# Shaping an antibody interface on ketosteroid isomerase

A glutamate on a strand of bacterial ketosteroid isomerase places a negative charge in the middle of this binding site, with a helix on one side and a tyrosine and a lysine-bearing loop on the other.

Target sequence: MSLARFAFTTALALASAAAGAAPSNAELKQQVADTERAFAATMQQRDLAAFSTFLSDETVFYSGPVPLRGKEQVTAFWKKFYEGREAPFSWEPDQVDVIDSGTLAHSSGPVYDPKGKLIARFNSVWRQEAPGKWRIVFDKGQDVCDCKK

Starting antibody Fv: VH: EVQLQESGPSLVKPSQTLSLTCSVTGDSITNYEWSWIRKFPGNKLEYMGYIYSTGSTYYHPSLKSRISITRDTSKNQYYLQLNSVTTEDTATYYCASRMGRVWGAGTTVTVSS VL: DIVLTQSPATLSVTPGDSVSLSCRASQSVGVILHWYQQKSHESPRLLIKYAKVLLSGIPSRFSGSGSGTDFTLSINSVETEDFGMYFCQQRQGNPLTFGGGTKLEIK

This is the structural model for those sequences.
Amino acid sequence: MSLARFAFTTALALASAAAGAAPSNAELKQQVADTERAFAATMQQRDLAAFSTFLSDETVFYSGPVPLRGKEQVTAFWKKFYEGREAPFSWEPDQVDVIDSGTLAHSSGPVYDPKGKLIARFNSVWRQEAPGKWRIVFDKGQDVCDCKK
Amino acid sequence: EVQLQESGPSLVKPSQTLSLTCSVTGDSITNYEWSWIRKFPGNKLEYMGYIYSTGSTYYHPSLKSRISITRDTSKNQYYLQLNSVTTEDTATYYCASRMGRVWGAGTTVTVSS
Amino acid sequence: DIVLTQSPATLSVTPGDSVSLSCRASQSVGVILHWYQQKSHESPRLLIKYAKVLLSGIPSRFSGSGSGTDFTLSINSVETEDFGMYFCQQRQGNPLTFGGGTKLEIK
């Protein structure tokens, strides 16, 4: 029986592990911003397979007339945006917030047309499914100007 | 078609404030996000900072204590202020859309006594 | 800061030659790496976005490749209008950074 590893870690190793184990909120914000940028890059690269890897199994997207639920529905609907050489839009995050537990994050930012004109804002909710591994659980856009329409 | 034009002094004395204007034509300034970029002697490029659609800003950490980027939507212009300049701020200054699609012609600013 | 190192610093060629320009990042930028051209007395022009996507109006003799830390800009059969400076830029992380540039010049 290998008792040295359990006795070795009881008092002192726990204190050391706790002191250095968890990323700060600022570090988590950076992880989510980087993940959102990588997610947006799949559109520019025309890579639908990569797009789907950012989705939670239980993701909900408000892209169509009714909510799209799960990877299969979302990927099937978004396939049309990945067809052709030119991406129909681009986006990047300008705001990221992570809740104190580190389990959920909200990101938002501008959506641009192919000429770089601002046309909408995106809003995404990410869940940390493993350390450093974020997947989208909600996605919803908002038009840039909804004044008197 | 969106076009950008820098304007401002070509000579600024050390310790003074450099103030530049970017005039935007062809579309509303609110439809894009904007940056200031400079090219030093020796061809090094630096992103100084940018202004997001929300009006919030990001500044290069080395400049954060002395830079300000603002916009005036009624004039369709955005601005750079760089305080306490030294000879090391001598560069060609460009305004550009944040995505890098549209650039001004650039304006050369010399910081000298 | 993410440092981008371009090589070679200068590349002397004859029109008609094919060339490759290197950009290496100090840490992974995924594919969020862009290429600019700047001719003498002109402003920079975006050529390639996201490592490999040519912008509209850029000649097909230009192409890009790479991911992570190693990226290449290729020009197949250099033309006289192609001489000038080439810069890579990353937008993966703030501050946004440029490489030191490669000067493409006539031999």

Every structure and effect on binding described here comes from computation, with nothing measured in the laboratory. Numbering is sequential along each chain. Binder residues are labelled heavy or light, and unlabelled residues belong to the target.

Initially, heavy Arg98 and light Arg91 form salt bridges with that central glutamate, Glu92. The light chain lies along the helix from Asp34 to Gln45, while CDR-H1 meets Tyr112 and the loop around Lys117. Each step mutates the baseline, the best design so far.

## Step 1: heavy Tyr52Met, light Tyr50Leu

Heavy Tyr52 in CDR-H2 rests against Asp94. Light Tyr50 in CDR-L2 touches Ala41 and Gln44, and its backbone hydrogen-bonds to Gln45. The result is a large predicted loss, with no reliable placement of the antibody. Losing flat aromatic surfaces may matter, but neither mutation can be singled out.

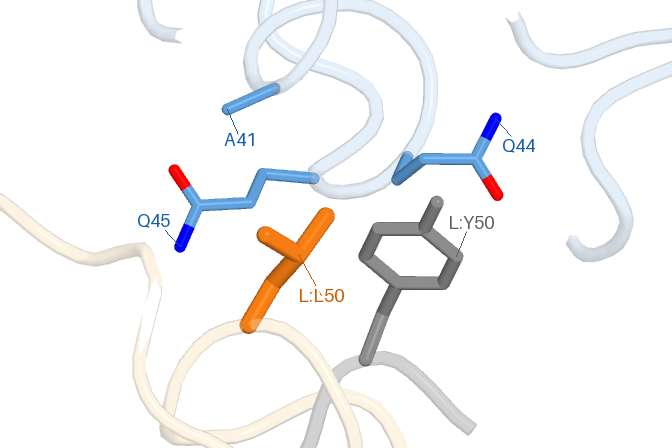
Light Tyr50Leu, with the old side chain gray, the new one orange, and target Ala41, Gln44 and Gln45 blue. Dashes in these pictures mark polar contacts in a single prediction; the text goes by what most predictions agree on, which may be fewer bonds.

## Step 2: heavy Ser53Asp, light Ile32Val

Heavy Ser53 in CDR-H2 grazes Leu118 and Arg121, and light Ile32 in CDR-L1 leans on Arg37. The pair is predicted to be deleterious. The aspartate contacts Leu118 and pairs with Arg121 but approaches the negative Asp94, while the shorter valine hardly reaches the helix. Repulsion and looser packing may outweigh the new salt bridge.

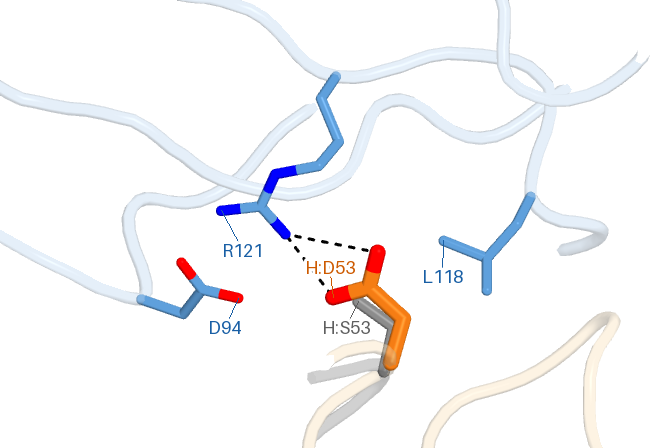
Heavy Ser53Asp beside target Asp94, Leu118 and Arg121.

## Step 3: heavy Asn31Tyr, heavy Ser53Leu, light Val31Met

Heavy Asn31 in CDR-H1 touches Lys117 and shares a backbone hydrogen bond with Leu118, which heavy Ser53 skims. Light Val31 meets Gln45. By the model, this variant is far less likely to bind. No dependable complex emerges, so crowding by the larger side chains is only a guess.

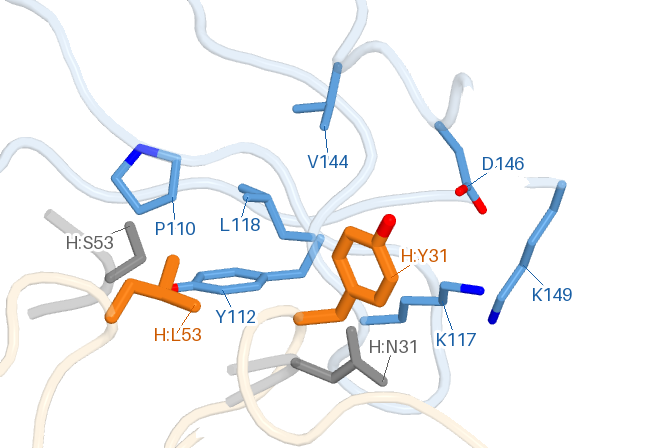
Heavy Asn31Tyr and heavy Ser53Leu near target Tyr112, Lys117 and Leu118.

## Step 4: heavy Asp27Tyr, heavy Met99His, light Arg91Asp

Heavy Asp27 pairs with Lys117, heavy Met99 in CDR-H3 lies against Glu92 and Tyr112, and light Arg91 in CDR-L3 pairs with Glu92. A large predicted loss follows, and the binding geometry is uncertain. Removing salt bridges and introducing an acid near Glu92 are plausible causes.

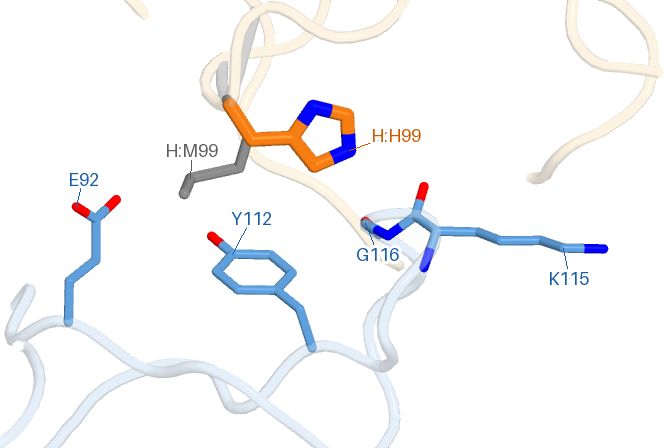
Heavy Met99His overlaid on the baseline pose, with target Glu92 and Tyr112.

## Step 5: heavy Asp27Glu, light Ile32Gly, light Arg91Tyr

The original residues engage Lys117, Arg37 and Glu92, respectively. Replacing them is predicted to be strongly deleterious and leaves no trustworthy structure. Glutamate preserves its position's charge, so suspicion falls more on the side chain lost to glycine and the charge lost to tyrosine.

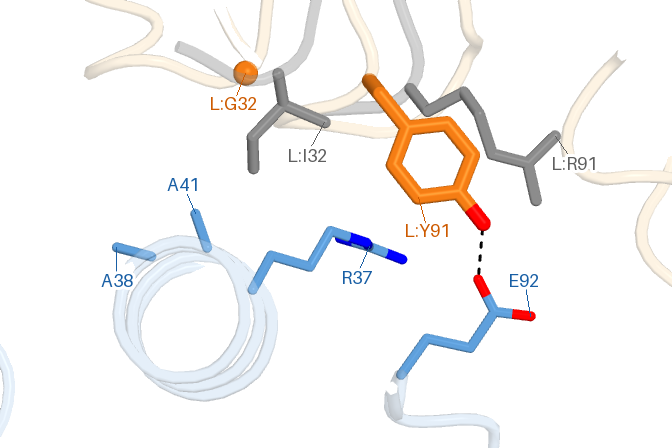
Light Arg91Tyr and light Ile32Gly with target Arg37, Ala41 and Glu92.

## Step 6: heavy Arg98Ser, light Tyr50Phe, light Lys52Tyr

Heavy Arg98 pairs with Glu92, while light Tyr50 and light Lys52 meet the helix around Gln45. The model finds binding much less likely and cannot settle on an arrangement. Glu92 again loses a positive partner, although the CDR-L2 mutations could also contribute.

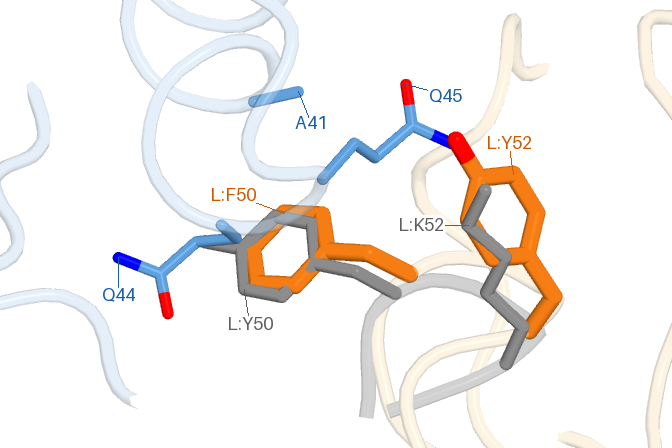
Light Tyr50Phe and light Lys52Tyr with target Ala41, Gln44 and Gln45.

## Step 7: heavy Arg101Tyr, light Ile32Phe

In the starting design, still the baseline, heavy Arg101 hydrogen-bonds to the Pro114 backbone and light Ile32 touches Arg37. These mutations bring a predicted gain, and both are carried forward.

The tyrosine lies against Gly116, and the phenylalanine spans Arg37 and Ala41. Small target residues may leave room for these broad rings. Elsewhere, heavy Glu33 leaves Pro110 and the like-charged Asp94 to press on Tyr112, and heavy Tyr52 loses its Asp94 contact.

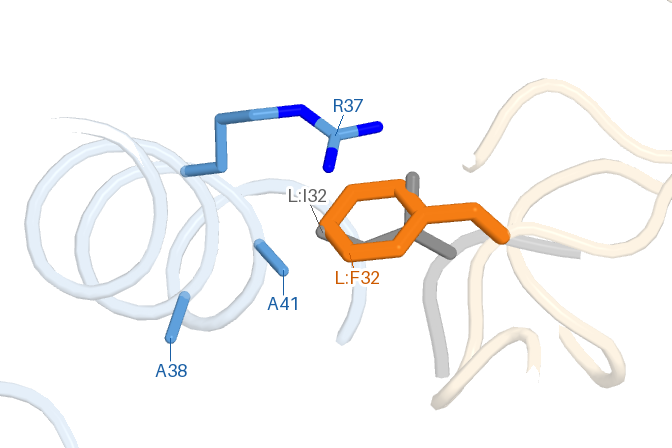
Light Ile32Phe beside target Arg37, Ala38 and Ala41.

## Step 8: heavy Met99Arg, light Phe32Trp

Heavy Met99 now rests on Tyr112, and light Phe32 on Arg37 and Ala41. The pair is predicted to be beneficial and enters the baseline.

The arginine keeps the Tyr112 contact, hydrogen-bonds to Ser90 and forms a salt bridge with Glu92. The tryptophan touches Arg37 and Glu92 and hydrogen-bonds to the Arg37 backbone, which a phenylalanine ring cannot do. Either may help by combining packing with polar bonds. Light Lys52, light Arg91 and light Gln92 also pick up bonds to Gln45, Glu92 and Asp34, respectively, while light Val31 and light Lys49 loosen from the helix.

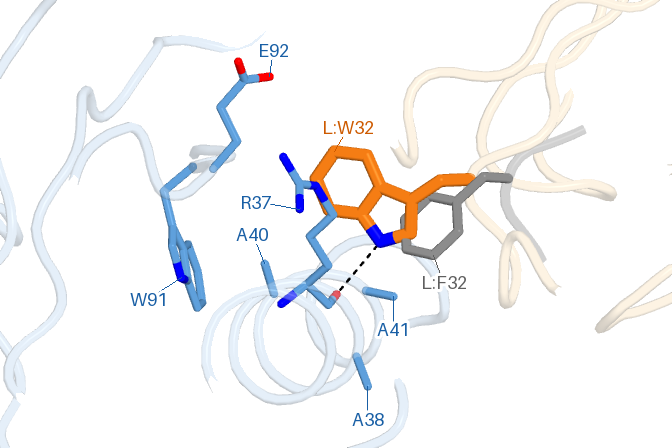
Light Phe32Trp among target Arg37, Ala41, Trp91 and Glu92.

## Step 9: heavy Ser53Gly, heavy Arg99Glu, light Lys49Ser

Heavy Arg99 engages Ser90, Glu92 and Tyr112. Heavy Ser53 only brushes Leu118, as the framework residue light Lys49 does Gln44. The outcome is a predicted loss. The new glutamate hydrogen-bonds to Tyr112 but sits near Glu92, and heavy Glu33 again approaches Asp94. Trading attraction for repulsion probably contributes.

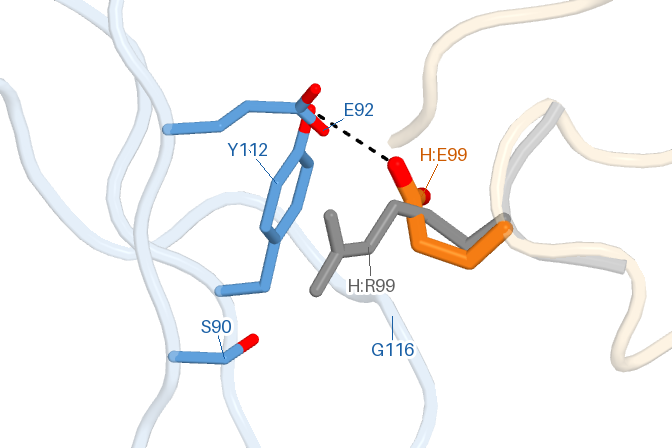
Heavy Arg99Glu with target Ser90, Glu92 and Tyr112.

## Step 10: heavy Asp27Asn, heavy Glu33Trp

Heavy Asp27 pairs with Lys117. Heavy Glu33, close to Glu92, hydrogen-bonds to Tyr112 and touches Leu118. The variant is much less likely to bind, by the model, and its contacts cannot be read reliably. Asparagine cannot keep the salt bridge, and tryptophan may be too bulky here.

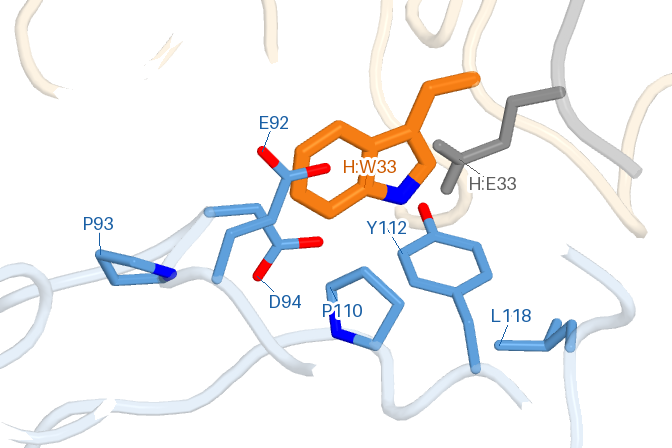
Heavy Glu33Trp with target Glu92, Asp94, Tyr112 and Leu118.

## Step 11: heavy Asp27Asn, light Trp32Phe, light Tyr50Trp

Heavy Asp27 holds Lys117, light Trp32 spans Arg37 and Glu92, and light Tyr50 meets Gln44 and Gln45. Here the predicted loss is large. The asparagine scarcely reaches Lys117, the phenylalanine lacks the bond to the Arg37 backbone, and light Arg91 parts from Glu92. Light Trp50 preserves its predecessor's contacts, making those lost bonds the likelier explanation.

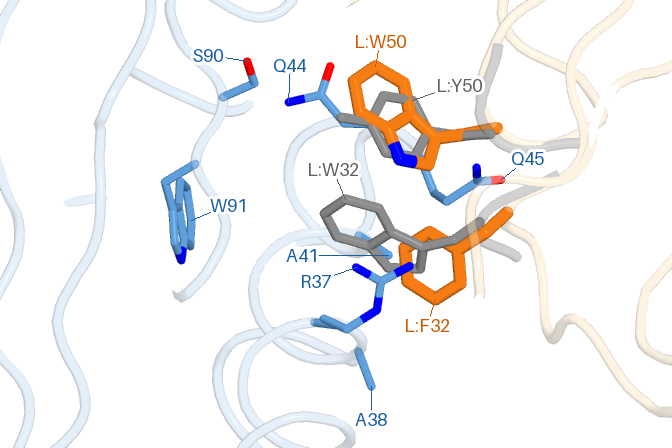
Light Trp32Phe and light Tyr50Trp along target Arg37, Ala41, Gln44 and Gln45.

## Step 12: heavy Asn31Gly, heavy Glu33Gln, heavy Arg98Lys

Heavy Asn31 meets Lys117 and Leu118. Heavy Glu33 and heavy Arg98 both hydrogen-bond to Tyr112, and the latter pairs with Glu92. The combination is predicted to be deleterious.

Glycine keeps the backbone bond to Leu118, and glutamine the bond to Tyr112, but both lose packing. Lysine retains the salt bridge without bonding to Tyr112, and heavy Tyr101 slips off Lys115. These small losses may add up.

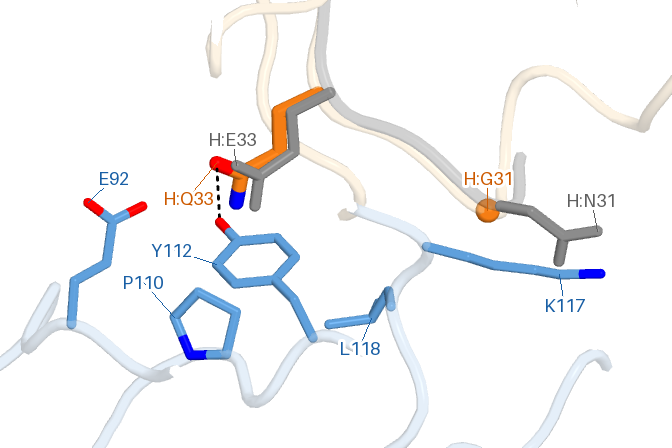
Heavy Glu33Gln and heavy Asn31Gly near target Tyr112, Lys117 and Leu118.

## Step 13: heavy Tyr32Thr, light Val31Pro

Heavy Tyr32 covers Gly116 and Lys117, whereas light Val31 just skims Ala41 and Gln45. Modelled binding becomes far less likely, with no credible bound structure. Threonine may be too small to cover the target loop, and proline could distort CDR-L1.

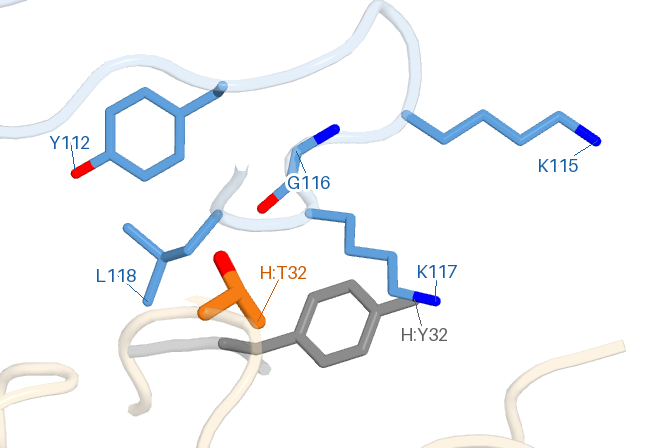
Heavy Tyr32Thr overlaid on the baseline pose, with target Gly116 and Lys117.

## Step 14: heavy Glu33Trp, light Gln92Asp

Heavy Glu33 contacts Tyr112 and Leu118. Light Gln92 in CDR-L3 hydrogen-bonds to Asp34 and, through its backbone, to Arg37. The pair gives a large predicted loss and no well-defined complex. The tryptophan is suspect as in step 10, but the new acid could also repel Asp34.

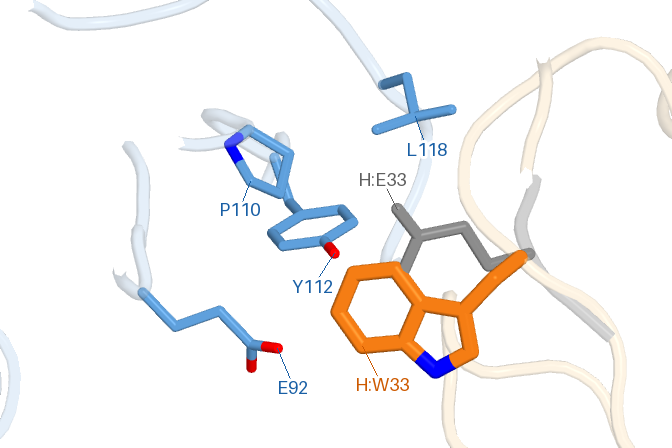
Heavy Glu33Trp overlaid on the baseline pose, with target Glu92, Tyr112 and Leu118.

## Step 15: light Val31Arg, light Gln92Asn

Light Val31 sits loosely by Ala41 and Gln45, while light Gln92 bonds to Asp34 and Arg37. These mutations are predicted to be strongly deleterious. The arginine merely grazes Gln45, and the asparagine keeps the backbone bond but seems too short for Asp34. Light Lys49 regains Gln44, yet light Lys52 and light Arg91 lose their bonds, suggesting a wider disturbance.

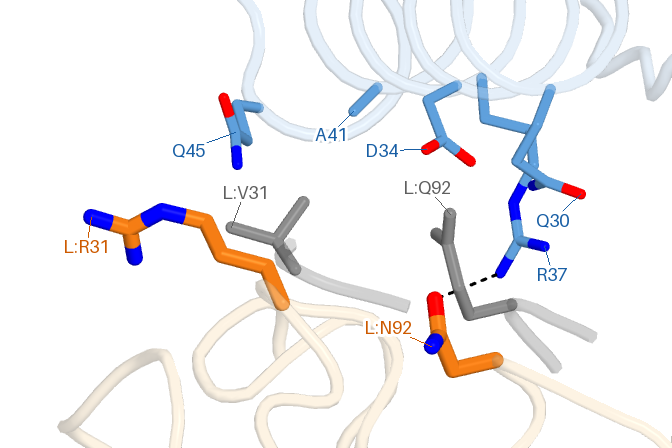
Light Gln92Asn and light Val31Arg with target Asp34, Arg37 and Gln45.

## Step 16: heavy Glu33Asp, heavy Ser53Ala, light Gln92Arg

In the baseline from step 8, heavy Glu33 bonds to Tyr112 near the like-charged Glu92, heavy Ser53 brushes Leu118, and light Gln92 bonds to Asp34. By the model, the variant is more likely to bind, and it becomes the baseline.

The shorter aspartate holds Tyr112 without the close approach to Glu92, and alanine settles against Leu118. The arginine forms a salt bridge with Asp34 and lies along Arg37 despite their shared charge. Light Val53 meets Gln45 as light Lys52 loses its hydrogen bond there. Better charge placement and nonpolar packing may both contribute.

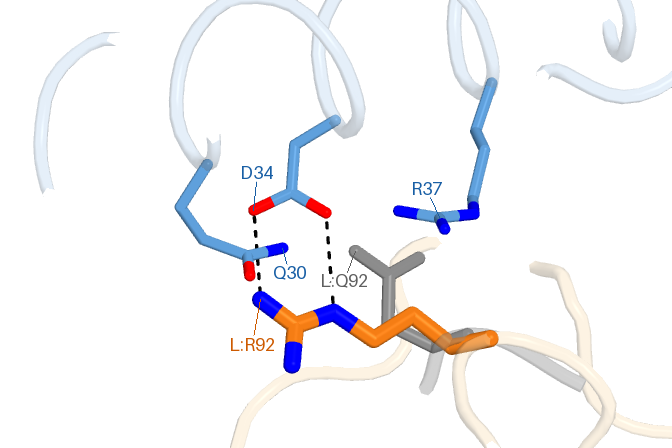
Light Gln92Arg with target Gln30, Asp34 and Arg37.

## Step 17: light Tyr50Arg, light Arg92Lys

Light Tyr50 contacts Gln44 and Gln45, and light Arg92 engages Asp34 and Arg37. A large predicted loss results, with the antibody's position unresolved. The missing aromatic ring may be responsible, or lysine may poorly mimic arginine's flat, hydrogen-bonding end group.

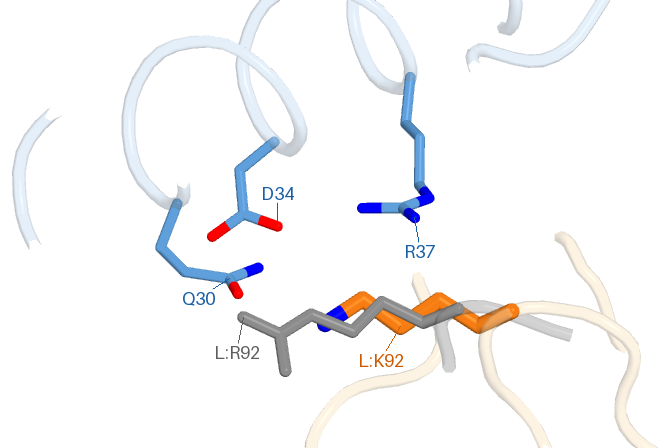
Light Arg92Lys with target Gln30, Asp34 and Arg37.

## The resulting design

The step 16 design is the overall best, with a confidently modelled interface and a large predicted gain over the start. It carries heavy Glu33Asp, heavy Ser53Ala, heavy Met99Arg, heavy Arg101Tyr, light Ile32Trp and light Gln92Arg.

Final sequence: VH: EVQLQESGPSLVKPSQTLSLTCSVTGDSITNYDWSWIRKFPGNKLEYMGYIYATGSTYYHPSLKSRISITRDTSKNQYYLQLNSVTTEDTATYYCASRRGYVWGAGTTVTVSS VL: DIVLTQSPATLSVTPGDSVSLSCRASQSVGVWLHWYQQKSHESPRLLIKYAKVLLSGIPSRFSGSGSGTDFTLSINSVETEDFGMYFCQQRRGNPLTFGGGTKLEIK

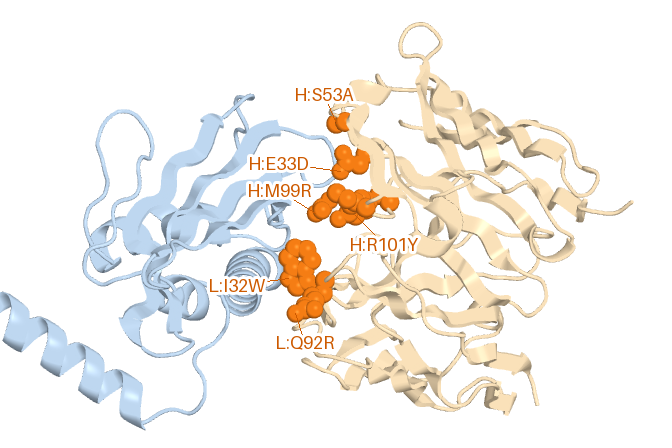
The final complex, with the target pale blue, the binder pale orange and side chains that differ from the start as orange spheres.

## What this target wants

Because every step combines mutations, preferences at single positions remain inferences. At the centre, the predictions favor positive charge around Glu92, supplied by heavy Arg98, heavy Arg99 and light Arg91. Along the helix, they favor a large ring that can donate a hydrogen bond at light 32, an arginine reaching Asp34 from light 92, and keeping light Tyr50 against Gln44.

On the other side, they favor a short acid at heavy 33 for Tyr112, a small nonpolar residue at heavy 53 for Leu118, and tyrosines at heavy 32 and heavy 101 over Gly116. Heavy Asp27 supplies the countercharge for Lys117, while heavy Asn31 rests against that lysine and bonds to the Leu118 backbone.

The predictions argue against new acids near Asp34, Glu92 or Asp94, great bulk at heavy 33, and smaller side chains at light 32 or light 92. Even conservative swaps deserve caution, since keeping a charge or polar group does not ensure the same reach and packing.